Changing a minibinder against precorrin 3 methylase

The target is precorrin 3 methylase from Bacillales, possibly a single domain of it.

Target sequence: MNAFQKNVPDQTFETLNRHGEFTRLAVSPGIINKHYTPAQFQKIAEIAGEKGAIKYSASYSILVSIPTCDATEAVQALQEAGLYVAPSGSIIAMKACDFCDGEKMEAALITEQLYHAIEGMKVPARVRVNINGCASACYNAVYDDIGLVYQQESFDVYLGAVPMGAKAQAGTLFAKRVDVTQIENFLLHLINLYKEHARPNEPFYKFYRRTKSAEYWELVKNSINSRNIT

Starting binder: GSELEARLEQMRHMNKSEIRKFAKELLREVKRDSDGDDPKKTKEIIESIENLLEALEDPEDFDRDNVDAFIEYVAKLLN

Predicted complex (target, then binder):
């Protein structure tokens, strides 16, 4: 056994779930809040217990592997502790920065509104919508499927990021200064286009790249530029 | 054909690791035969396999529906 194999823990999701007996829960203190209380951390450890496993994820969450028969009770206990258990599978998954530990509240309320509107919506493949509260975009909004960067009561929208693999790259600016009063409907329109026109399992960046010349993308752009001004 | 469709149906009973292995092997087989009968259909099958493999690499994707959607779509392309 080489040194790397000696350092790999015996309890991983793959080793535990050989016969489909285990479920993996994605746990966080919330979409925005990144701080766990010590009690919450203790609850996560208790739920994983001697039988499970714990792993960090790139989606700002902790993956907790537990026996499937315990999953319903575990989800309830996590939620009672004030933790969020994210939906899995081919859904809209919301991500956000911490808004500098809440110092940038101007975008935080809108982010919560968007989360309640779109998180968990069924789509052809998992889509990550990442909202960052300023131009620094330090939580990598421009490297997720739909990147939103807040400034001055508006969002710059980035599409076409390739989130992983040898061709990984940031998205490009699709729309600039989408007003906060329009951003929810704008996102719903994007999501509906994806649901209507994507191939099965087609990731959002491949869908965008394949369809970039379709006229419905111009209709989306024109809808945000056609506000009635009185 | 019905032979490939029967192989695809076997995926419904595979775990994630077995599906990954099977899909990688299928991708190699389809690419090896890519100069065959219908290049557009072949390209769509290749892309479907690549999309399935990409979904399988997502650590937060626990959804068996990805496999079912793949099987259904490729079966339609073969008919």
């Amino acid at each position: 056994m080489n040194a790397f194999q000696k350092n790999v823990p015996d309890q991983t999701f793959e080793t535990l779930n050989r016969h489909g007996e285990f479920t993996r829960l994605a746990v966080s203190p919330g979409i925005i809040n990144k701080h766990y209380t010590p009690a919450q951390f203790q609850k996560i450890a208790e739920i994983a217990g001697e039988k499970g496993a714990i792993k960090y994820s790139a989606s700002y969450s902790i993956l907790v592997s537990i026996p499937t028969c315990d999953a319903t009770e575990a989800v309830q206990a996590l939620q009672e502790a004030g933790l969020y258990v994210a939906p899995s599978g081919s859904i809209i998954a919301m991500k956000a920065c911490d808004f500098c530990d809440g110092e940038k509240m101007e975008a935080a309320l809108i982010t919560e509104q968007l989360y309640h509107a779109i998180e968990g919506m069924k789509v052809p493949a998992r889509v990550r919508v990442n909202i960052n509260g300023c131009a620094s975009a330090c939580y990598n909004a421009v490297y997720d499927d739909i990147g939103l960067v807040y400034q001055q009561e508006s969002f710059d929208v980035y599409l076409g990021a390739v989130p992983m693999g040898a061709k990984a790259q940031a998205g490009t600016l699709f729309a600039k200064r989408v007003d906060v009063t329009q951003i929810e409907n704008f996102l719903l329109h994007l999501i509906n286009l994806y649901k209507e026109h994507a191939r099965p399992n087609e990731p959002f960046y491949k869908f965008y790249r394949r369809t970039k010349s379709a006229e419905y993308w111009e209709l989306v752009k024109n809808s945000i530029n056609s506000r009635n001004i009185t | 054909g019905s032979e490939l469709e029967a192989r695809l149906e076997q995926m419904r009973h595979m775990n994630k690791s077995e599906i990954r292995k099977f899909a990688k092997e299928l991708l190699r087989e389809v690419k090896r035969d890519s100069d065959g009968d219908d290049p557009k259909k072949t390209k769509e099958i290749i892309e479907s396999i690549e999309n399935l493999l990409e979904a399988l690499e997502d650590p937060e994707d626990f959804d068996r529906d990805n496999v079912d959607a793949f099987i259904e779509y490729v079966a339609k392309l073969l008919n």

All structures and binding outcomes here were predicted by computer, and none was measured in an experiment.

1. The first variant changed the binder's leucine 52 to methionine and alanine 69 to leucine. Both old residues grazed the target's Asn201, and Ala69 also grazed Pro200. It was predicted to bind worse than the starting design, which remained the working design. Met52 still only brushed Asn201, and Leu69 brushed just Pro200, so the new side chains apparently found no useful packing.

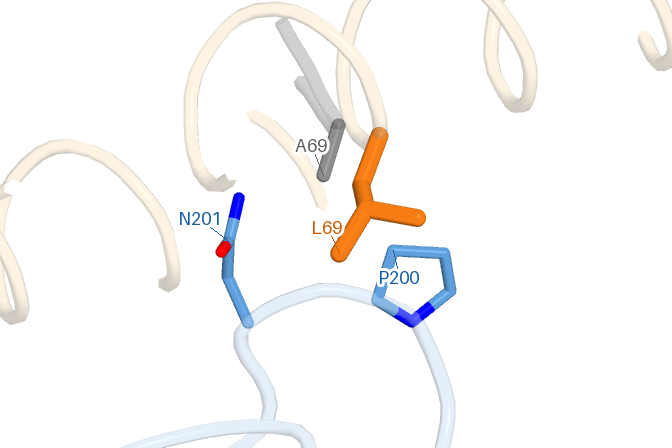
Alanine 69 to leucine near the target's Pro200 and Asn201, with the old side chain gray, the new one orange and target residues blue. The close-ups each come from a single predicted structure, whose polar contacts are dashed; the discussion ignores those that don't recur across predictions.

2. Next came leucine 52 to tyrosine, glutamate 60 to proline and phenylalanine 62 to histidine. Leu52 and Phe62 had only marginal contacts, while Glu60 formed salt bridges with the target's Arg126 and Arg128 and hydrogen bonds with Ser59 and the Gly89 backbone. Predicted affinity fell sharply. The binder shifted, Tyr52 had no stable contact, and Pro60 made only a backbone hydrogen bond to the target's Arg24. His62 reached both arginines, but probably could not replace a carboxylate between them.

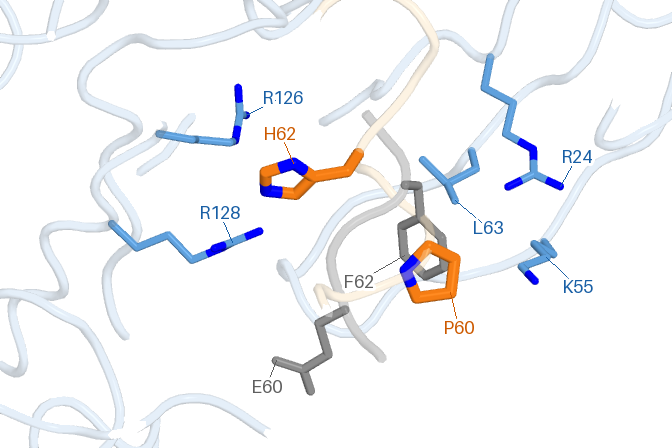
Glutamate 60 to proline and phenylalanine 62 to histidine near the target's Arg24, Arg126 and Arg128, with the old binder laid onto the new pose.

3. This variant changed aspartate 63 to glutamine and isoleucine 71 to valine. Asp63 lay against the target's Gly89 and paired with Lys122, while Ile71 had no lasting contact. The variant was predicted to bind better and became the working design. Gln63 gave up the salt bridge, stayed against Gly89 and hydrogen-bonded to the target's Ser88. A longer, neutral amide may suit that loop, although Val71, still out of contact, could also have contributed.

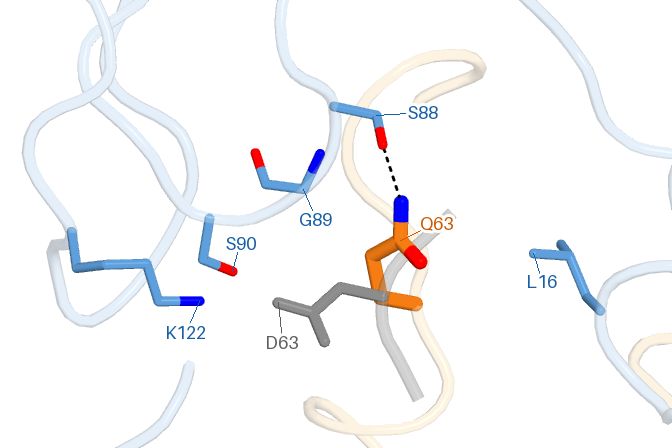
Aspartate 63 to glutamine beside the target's Ser88, Gly89 and Lys122.

4. Glutamate 50 to serine was paired with glutamate 54 to lysine. Glu50 skimmed the target's Lys206, whereas Glu54 formed a salt bridge with it and both packed against and hydrogen-bonded to Tyr205. Predicted binding was much worse. Lys54 only grazed Tyr205, and the binder's Glu60 and Asp61 lost contacts with the target's Arg126. Removing two acids and adding a positive charge near Lys206 probably replaced attraction with repulsion.

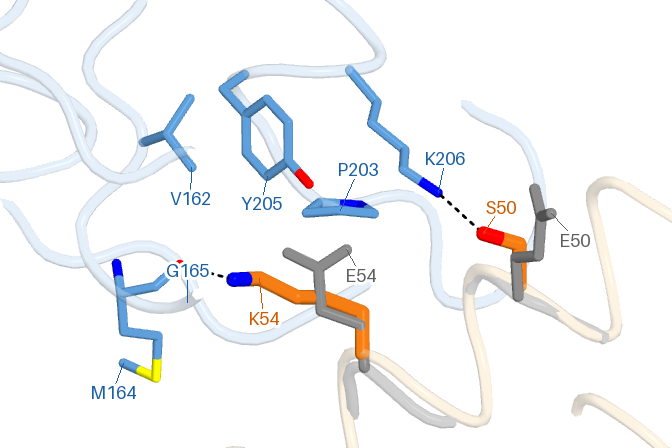
Glutamate 54 to lysine and glutamate 50 to serine near the target's Pro203, Tyr205 and Lys206.

5. Here the changes were isoleucine 19 to valine and proline 59 to serine. Ile19 made no regular target contact, and the backbone of Pro59 hydrogen-bonded to the target's Arg24. Predicted affinity fell. Ser59 hardly reached Arg24, and the neighbouring Glu60 and Asp61 lost contacts with the target's Arg126. Proline restricts the backbone and may have held this binder loop in shape.

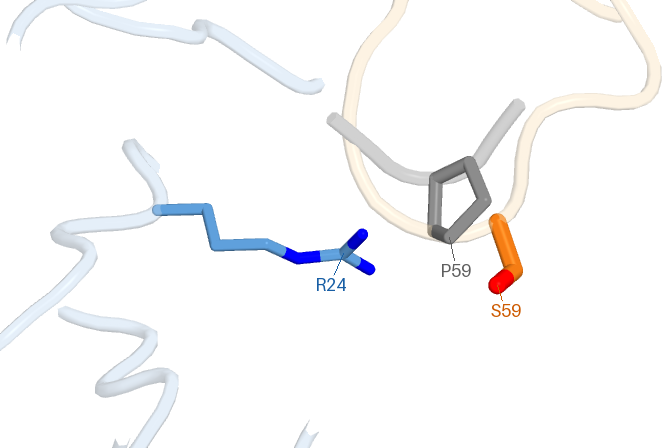
Proline 59 to serine next to the target's Arg24.

6. The variant carried serine 17 to methionine and aspartate 58 to tyrosine. Ser17 had no consistent contact, while Asp58 formed a salt bridge with the target's Arg128. It was predicted to bind worse. Tyr58 rested against the target's Met164, and the binder's Asp61 took up Arg128 while losing its hydrogen bond to the Arg126 backbone. The hydrophobic contact seemingly did not make up for that rearrangement.

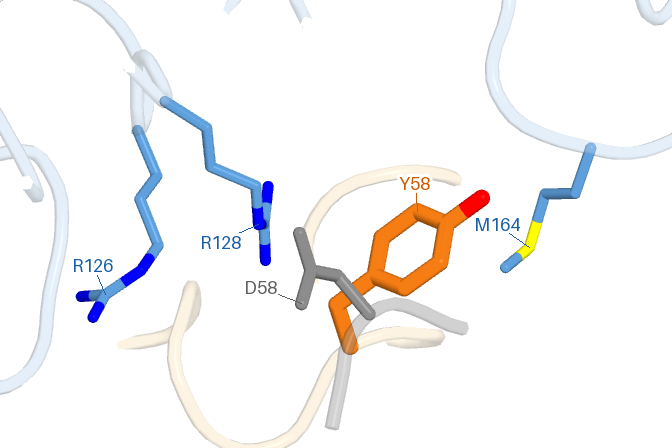
Aspartate 58 to tyrosine among the target's Arg126, Arg128 and Met164.

7. Three acids changed together: glutamate 54 to aspartate, aspartate 58 to asparagine and aspartate 61 to glutamate. Glu54 held the target's Tyr205 and Lys206, Asp58 paired with Arg128, and Asp61 hydrogen-bonded to Ser90 and the Arg126 backbone. Predicted affinity dropped. Asp54 kept Lys206 but lost Tyr205, and Glu61 kept its hydrogen bonds and added packing. Asn58 only brushed the arginines, making its missing charge a plausible cause, though not an isolated one.

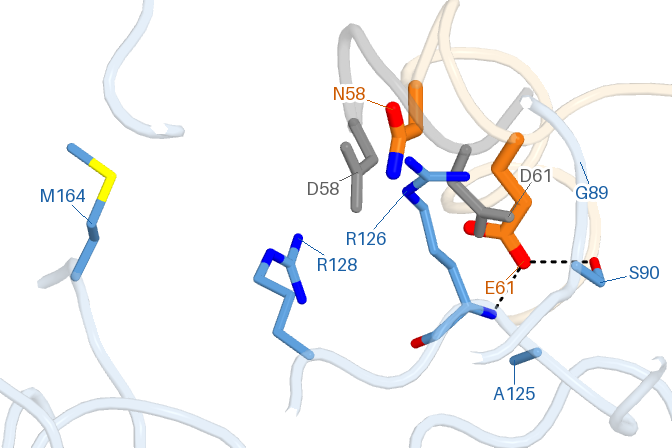
Aspartate 61 to glutamate and aspartate 58 to asparagine near the target's Ser90, Arg126 and Arg128.

8. This one changed isoleucine 19 to serine and tyrosine 73 to glutamine. Ile19 was not a steady part of the interface, and Tyr73 lay against the target's Pro200. The prediction was for worse binding. Gln73 still packed there, but the binder's Glu60 and Asp61 lost contacts with the target's Arg126. An aromatic ring often stacks well on proline, and serine may have weakened the binder's own helix, so either change could be responsible.

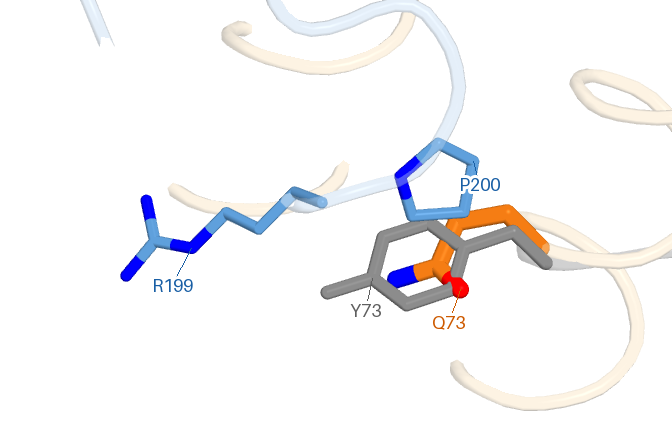
Tyrosine 73 to glutamine by the target's Arg199 and Pro200.

9. Lysine 16 to aspartate came with aspartate 58 to glutamate and phenylalanine 70 to leucine. Lys16 and Phe70 lightly touched the target's Asn17 and Asn201 respectively, and Asp58 bridged to Arg128. Predicted affinity went down. Asp16 gained a hydrogen bond to the target's His19, but Glu58 made no stable contact, and the binder's Asp61 paired with Arg126 and Arg128 instead. Side-chain length therefore seemed to matter at 58, even with the charge preserved.

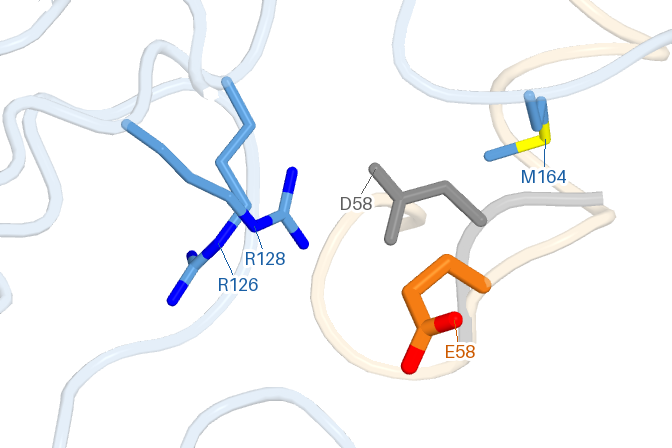
Aspartate 58 to glutamate near the target's Arg126, Arg128 and Met164.

10. Aspartate 58 to tyrosine returned, now with asparagine 66 to leucine. Asp58 paired with the target's Arg128, and Asn66 hydrogen-bonded to Ser90 and Asn201. The variant was predicted to bind far worse. The pose moved, Tyr58 settled on the target's Met164, Leu66 merely packed against Asn201, and the binder's Glu60 lost its Arg128 salt bridge. The fall exceeded that in variant 6, which suggested a cost from leucine's inability to form side-chain hydrogen bonds.

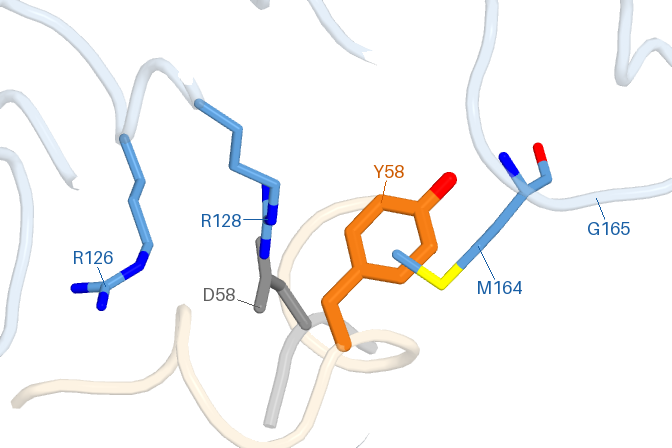
Aspartate 58 to tyrosine with the target's Arg128, Met164 and Gly165.

11. The changes were lysine 16 to aspartate, proline 59 to arginine and asparagine 66 to aspartate. Lys16 grazed the target's Asn17, Pro59 bonded to Arg24 through its backbone, and Asn66 linked Ser90 with Asn201. Predicted affinity fell steeply. Arg59 kept the backbone bond, but Asp66 held only Ser90, and the binder's Glu60 changed partners. Aspartate lacks asparagine's hydrogen-bond donor, which may explain losing Asn201, and removing proline may again have loosened the loop.

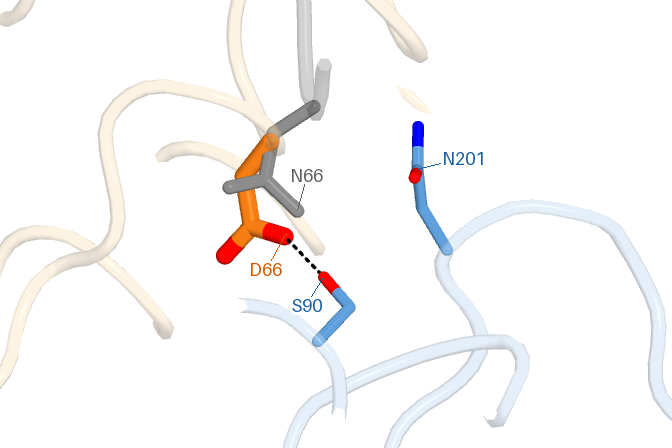
Asparagine 66 to aspartate with the target's Ser90 and Asn201.

12. This variant combined glutamate 54 to aspartate, glutamate 57 to isoleucine and arginine 64 to histidine. Glu54 engaged the target's Tyr205 and Lys206, Glu57 skimmed Met164, and Arg64 sat near the similarly charged Arg18. It was predicted to bind worse. Asp54 retained only Lys206, Ile57 packed against Met164, and His64 had no lasting contact. The binder's Glu60 and Asp61 again lost contacts with the target's Arg126, but the structure did not show which change was responsible.

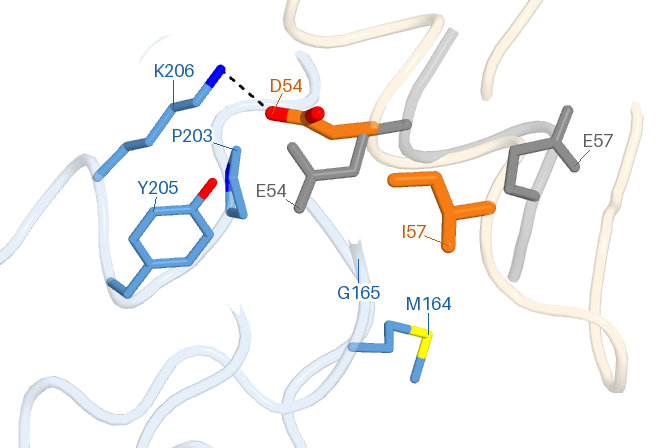
Glutamate 54 to aspartate and glutamate 57 to isoleucine near the target's Met164, Tyr205 and Lys206.

13. Serine 17 to arginine accompanied asparagine 51 to histidine and asparagine 66 to glutamine. Ser17 had no regular contact. Asn51 lay against the target's Asn201 and Pro203 and hydrogen-bonded to Lys206, while Asn66 bonded to Ser90 and Asn201. Predicted affinity declined. In a shifted pose, His51 packed broadly and bonded to the target's Pro200 backbone instead of Lys206, while Gln66 scarcely reached Ser90. The longer amide probably fitted poorly where asparagine had sat.

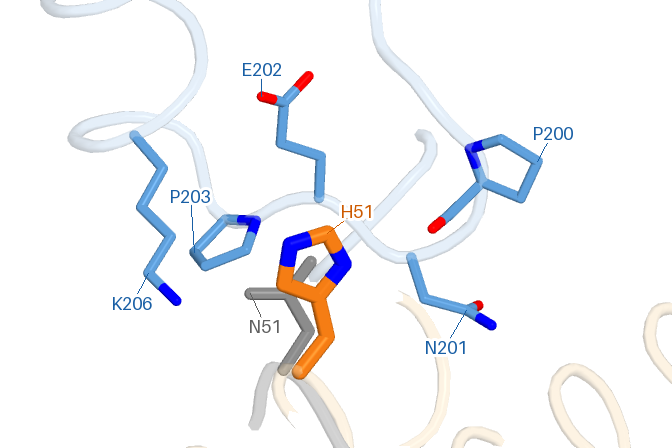
Asparagine 51 to histidine along the target's Pro200 to Pro203 and Lys206.

14. Next were asparagine 15 to threonine, arginine 64 to proline and alanine 75 to valine. Asn15 lay against the target's Asn17, Arg64 was close to Arg18, and Ala75 had no steady contact. Predicted binding was about the same, and the working design stayed. Pro64 packed against the target's Arg18 and bonded to it through the backbone, and the binder's Asp68 gained a salt bridge to it. Thr15 touched the target only lightly, so gains and losses may have cancelled.

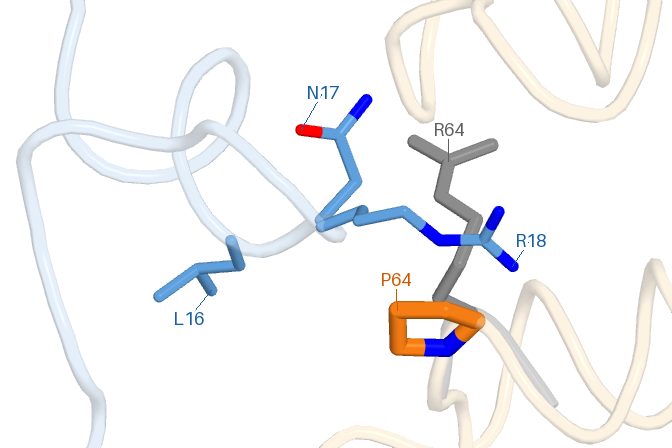
Arginine 64 to proline beside the target's Leu16, Asn17 and Arg18.

15. Glutamate 54 to aspartate was tried with aspartate 61 to glutamine. Glu54 contacted the target's Tyr205 and Lys206, and Asp61 packed against Arg126 and hydrogen-bonded to its backbone and to Ser90. Predicted affinity rose, and this became the working design. Asp54 kept the Lys206 salt bridge and packed against Pro203. Gln61 preserved both hydrogen bonds and added packing on the target's Ala125, while the binder's Glu44 paired with Arg199. Since Asp54 had also appeared in variants 7 and 12, Gln61 was the likelier contributor, though it was never tested alone.

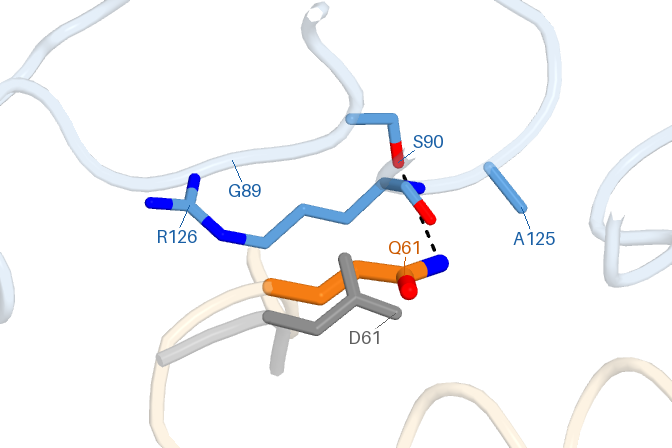
Aspartate 61 to glutamine among the target's Gly89, Ser90, Ala125 and Arg126.

16. This variant changed glutamate 47 to methionine and leucine 52 to arginine. Glu47 formed a salt bridge with the target's Arg199, and Leu52 brushed Asn201. It was predicted to bind much worse. Met47 and Arg52 packed against those same partners, but the binder shifted and its Glu44 also lost Arg199. Losing both salt bridges probably hurt, and arginine may have disturbed the binder's own packing.

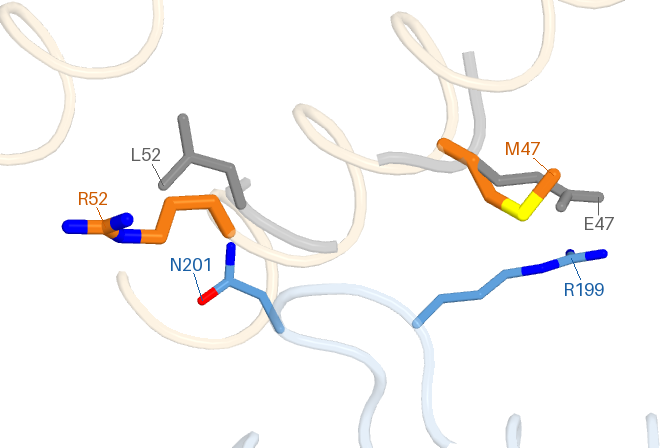
Glutamate 47 to methionine and leucine 52 to arginine by the target's Arg199 and Asn201.

17. Leucine 52 to glutamate joined aspartate 58 to isoleucine and aspartate 65 to tyrosine. Leu52 grazed the target's Asn201, while Asp58 and Asp65 paired with Arg128 and Lys122 respectively. Predicted affinity fell sharply. The binder could not be placed reliably on the target, so no new contacts could be read. Removing two salt-bridging acids while putting a charge in place of leucine was a possible cause.

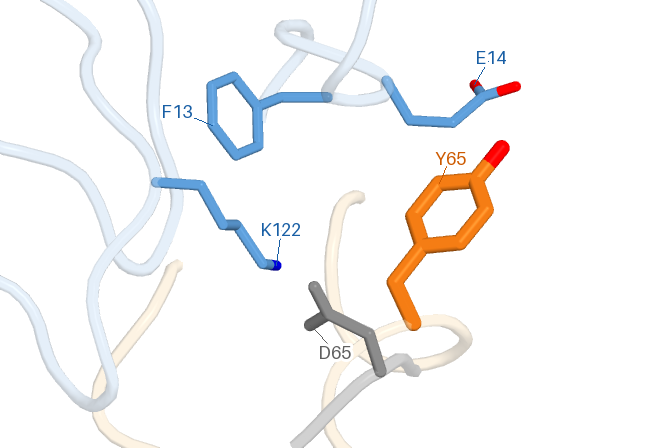
Aspartate 65 to tyrosine near the target's Phe13, Glu14 and Lys122, with the variant laid onto the earlier design's pose.

18. The changes here were arginine 64 to glutamine, aspartate 65 to serine and glutamate 72 to aspartate. Of these, only Asp65 had a steady target contact, its salt bridge with Lys122. The variant was predicted to bind better and became the working design. Gln64 lightly touched the target's Arg18, while Ser65 and Asp72 made no lasting contact. Removing a positive charge near Arg18 may have helped, but removing it in variants 12 and 14 had brought no net gain, and the contacts did not explain the result.

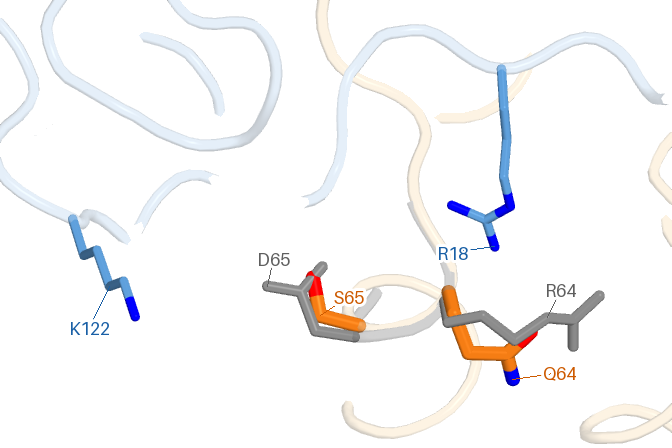
Arginine 64 to glutamine and aspartate 65 to serine near the target's Arg18 and Lys122.

Variant 18 was the best design overall. It carried Asp54, Gln61, Gln63, Gln64, Ser65, Val71 and Asp72, had a confidently modelled interface, and was predicted to bind far better than the starting design.

Final binder: GSELEARLEQMRHMNKSEIRKFAKELLREVKRDSDGDDPKKTKEIIESIENLLDALEDPEQFQQSNVDAFVDYVAKLLN

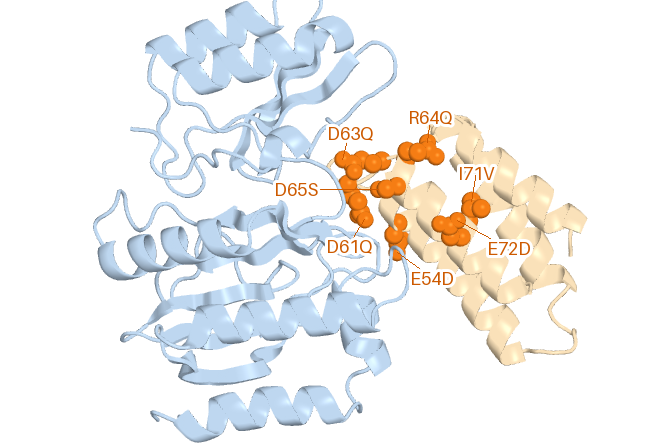
The final complex, with the target pale blue, the binder pale orange and side chains that differ from the start as orange spheres.

The predictions favored acids facing the target's basic residues: the binder's Glu44 and Glu47 at Arg199, Asp54 at Lys206, and Asp58 and Glu60 at Arg128. Every variant replacing Asp58, even with glutamate, was predicted to bind worse. The target's Lys122 was the exception, since both salt bridges to it were given up as predicted affinity rose.

Elsewhere, the favored designs used neutral amides. The binder's Gln61 and Gln63 lay along the target's Ser88 to Ser90, with Gln61 also holding the Arg126 backbone. The binder's shorter Asn66 linked Ser90 to Asn201, and its Asn51 bonded to Lys206. The binder's Tyr73 on the target's Pro200 was also retained, as were its own Pro59 and Leu52.

The predictions argued against a positive charge at binder position 54, proline at 60, replacing Asn66, and trading salt bridges for hydrophobic contact with the target's Met164 or Arg199. Because every variant combined changes, these preferences for single positions remain inferences.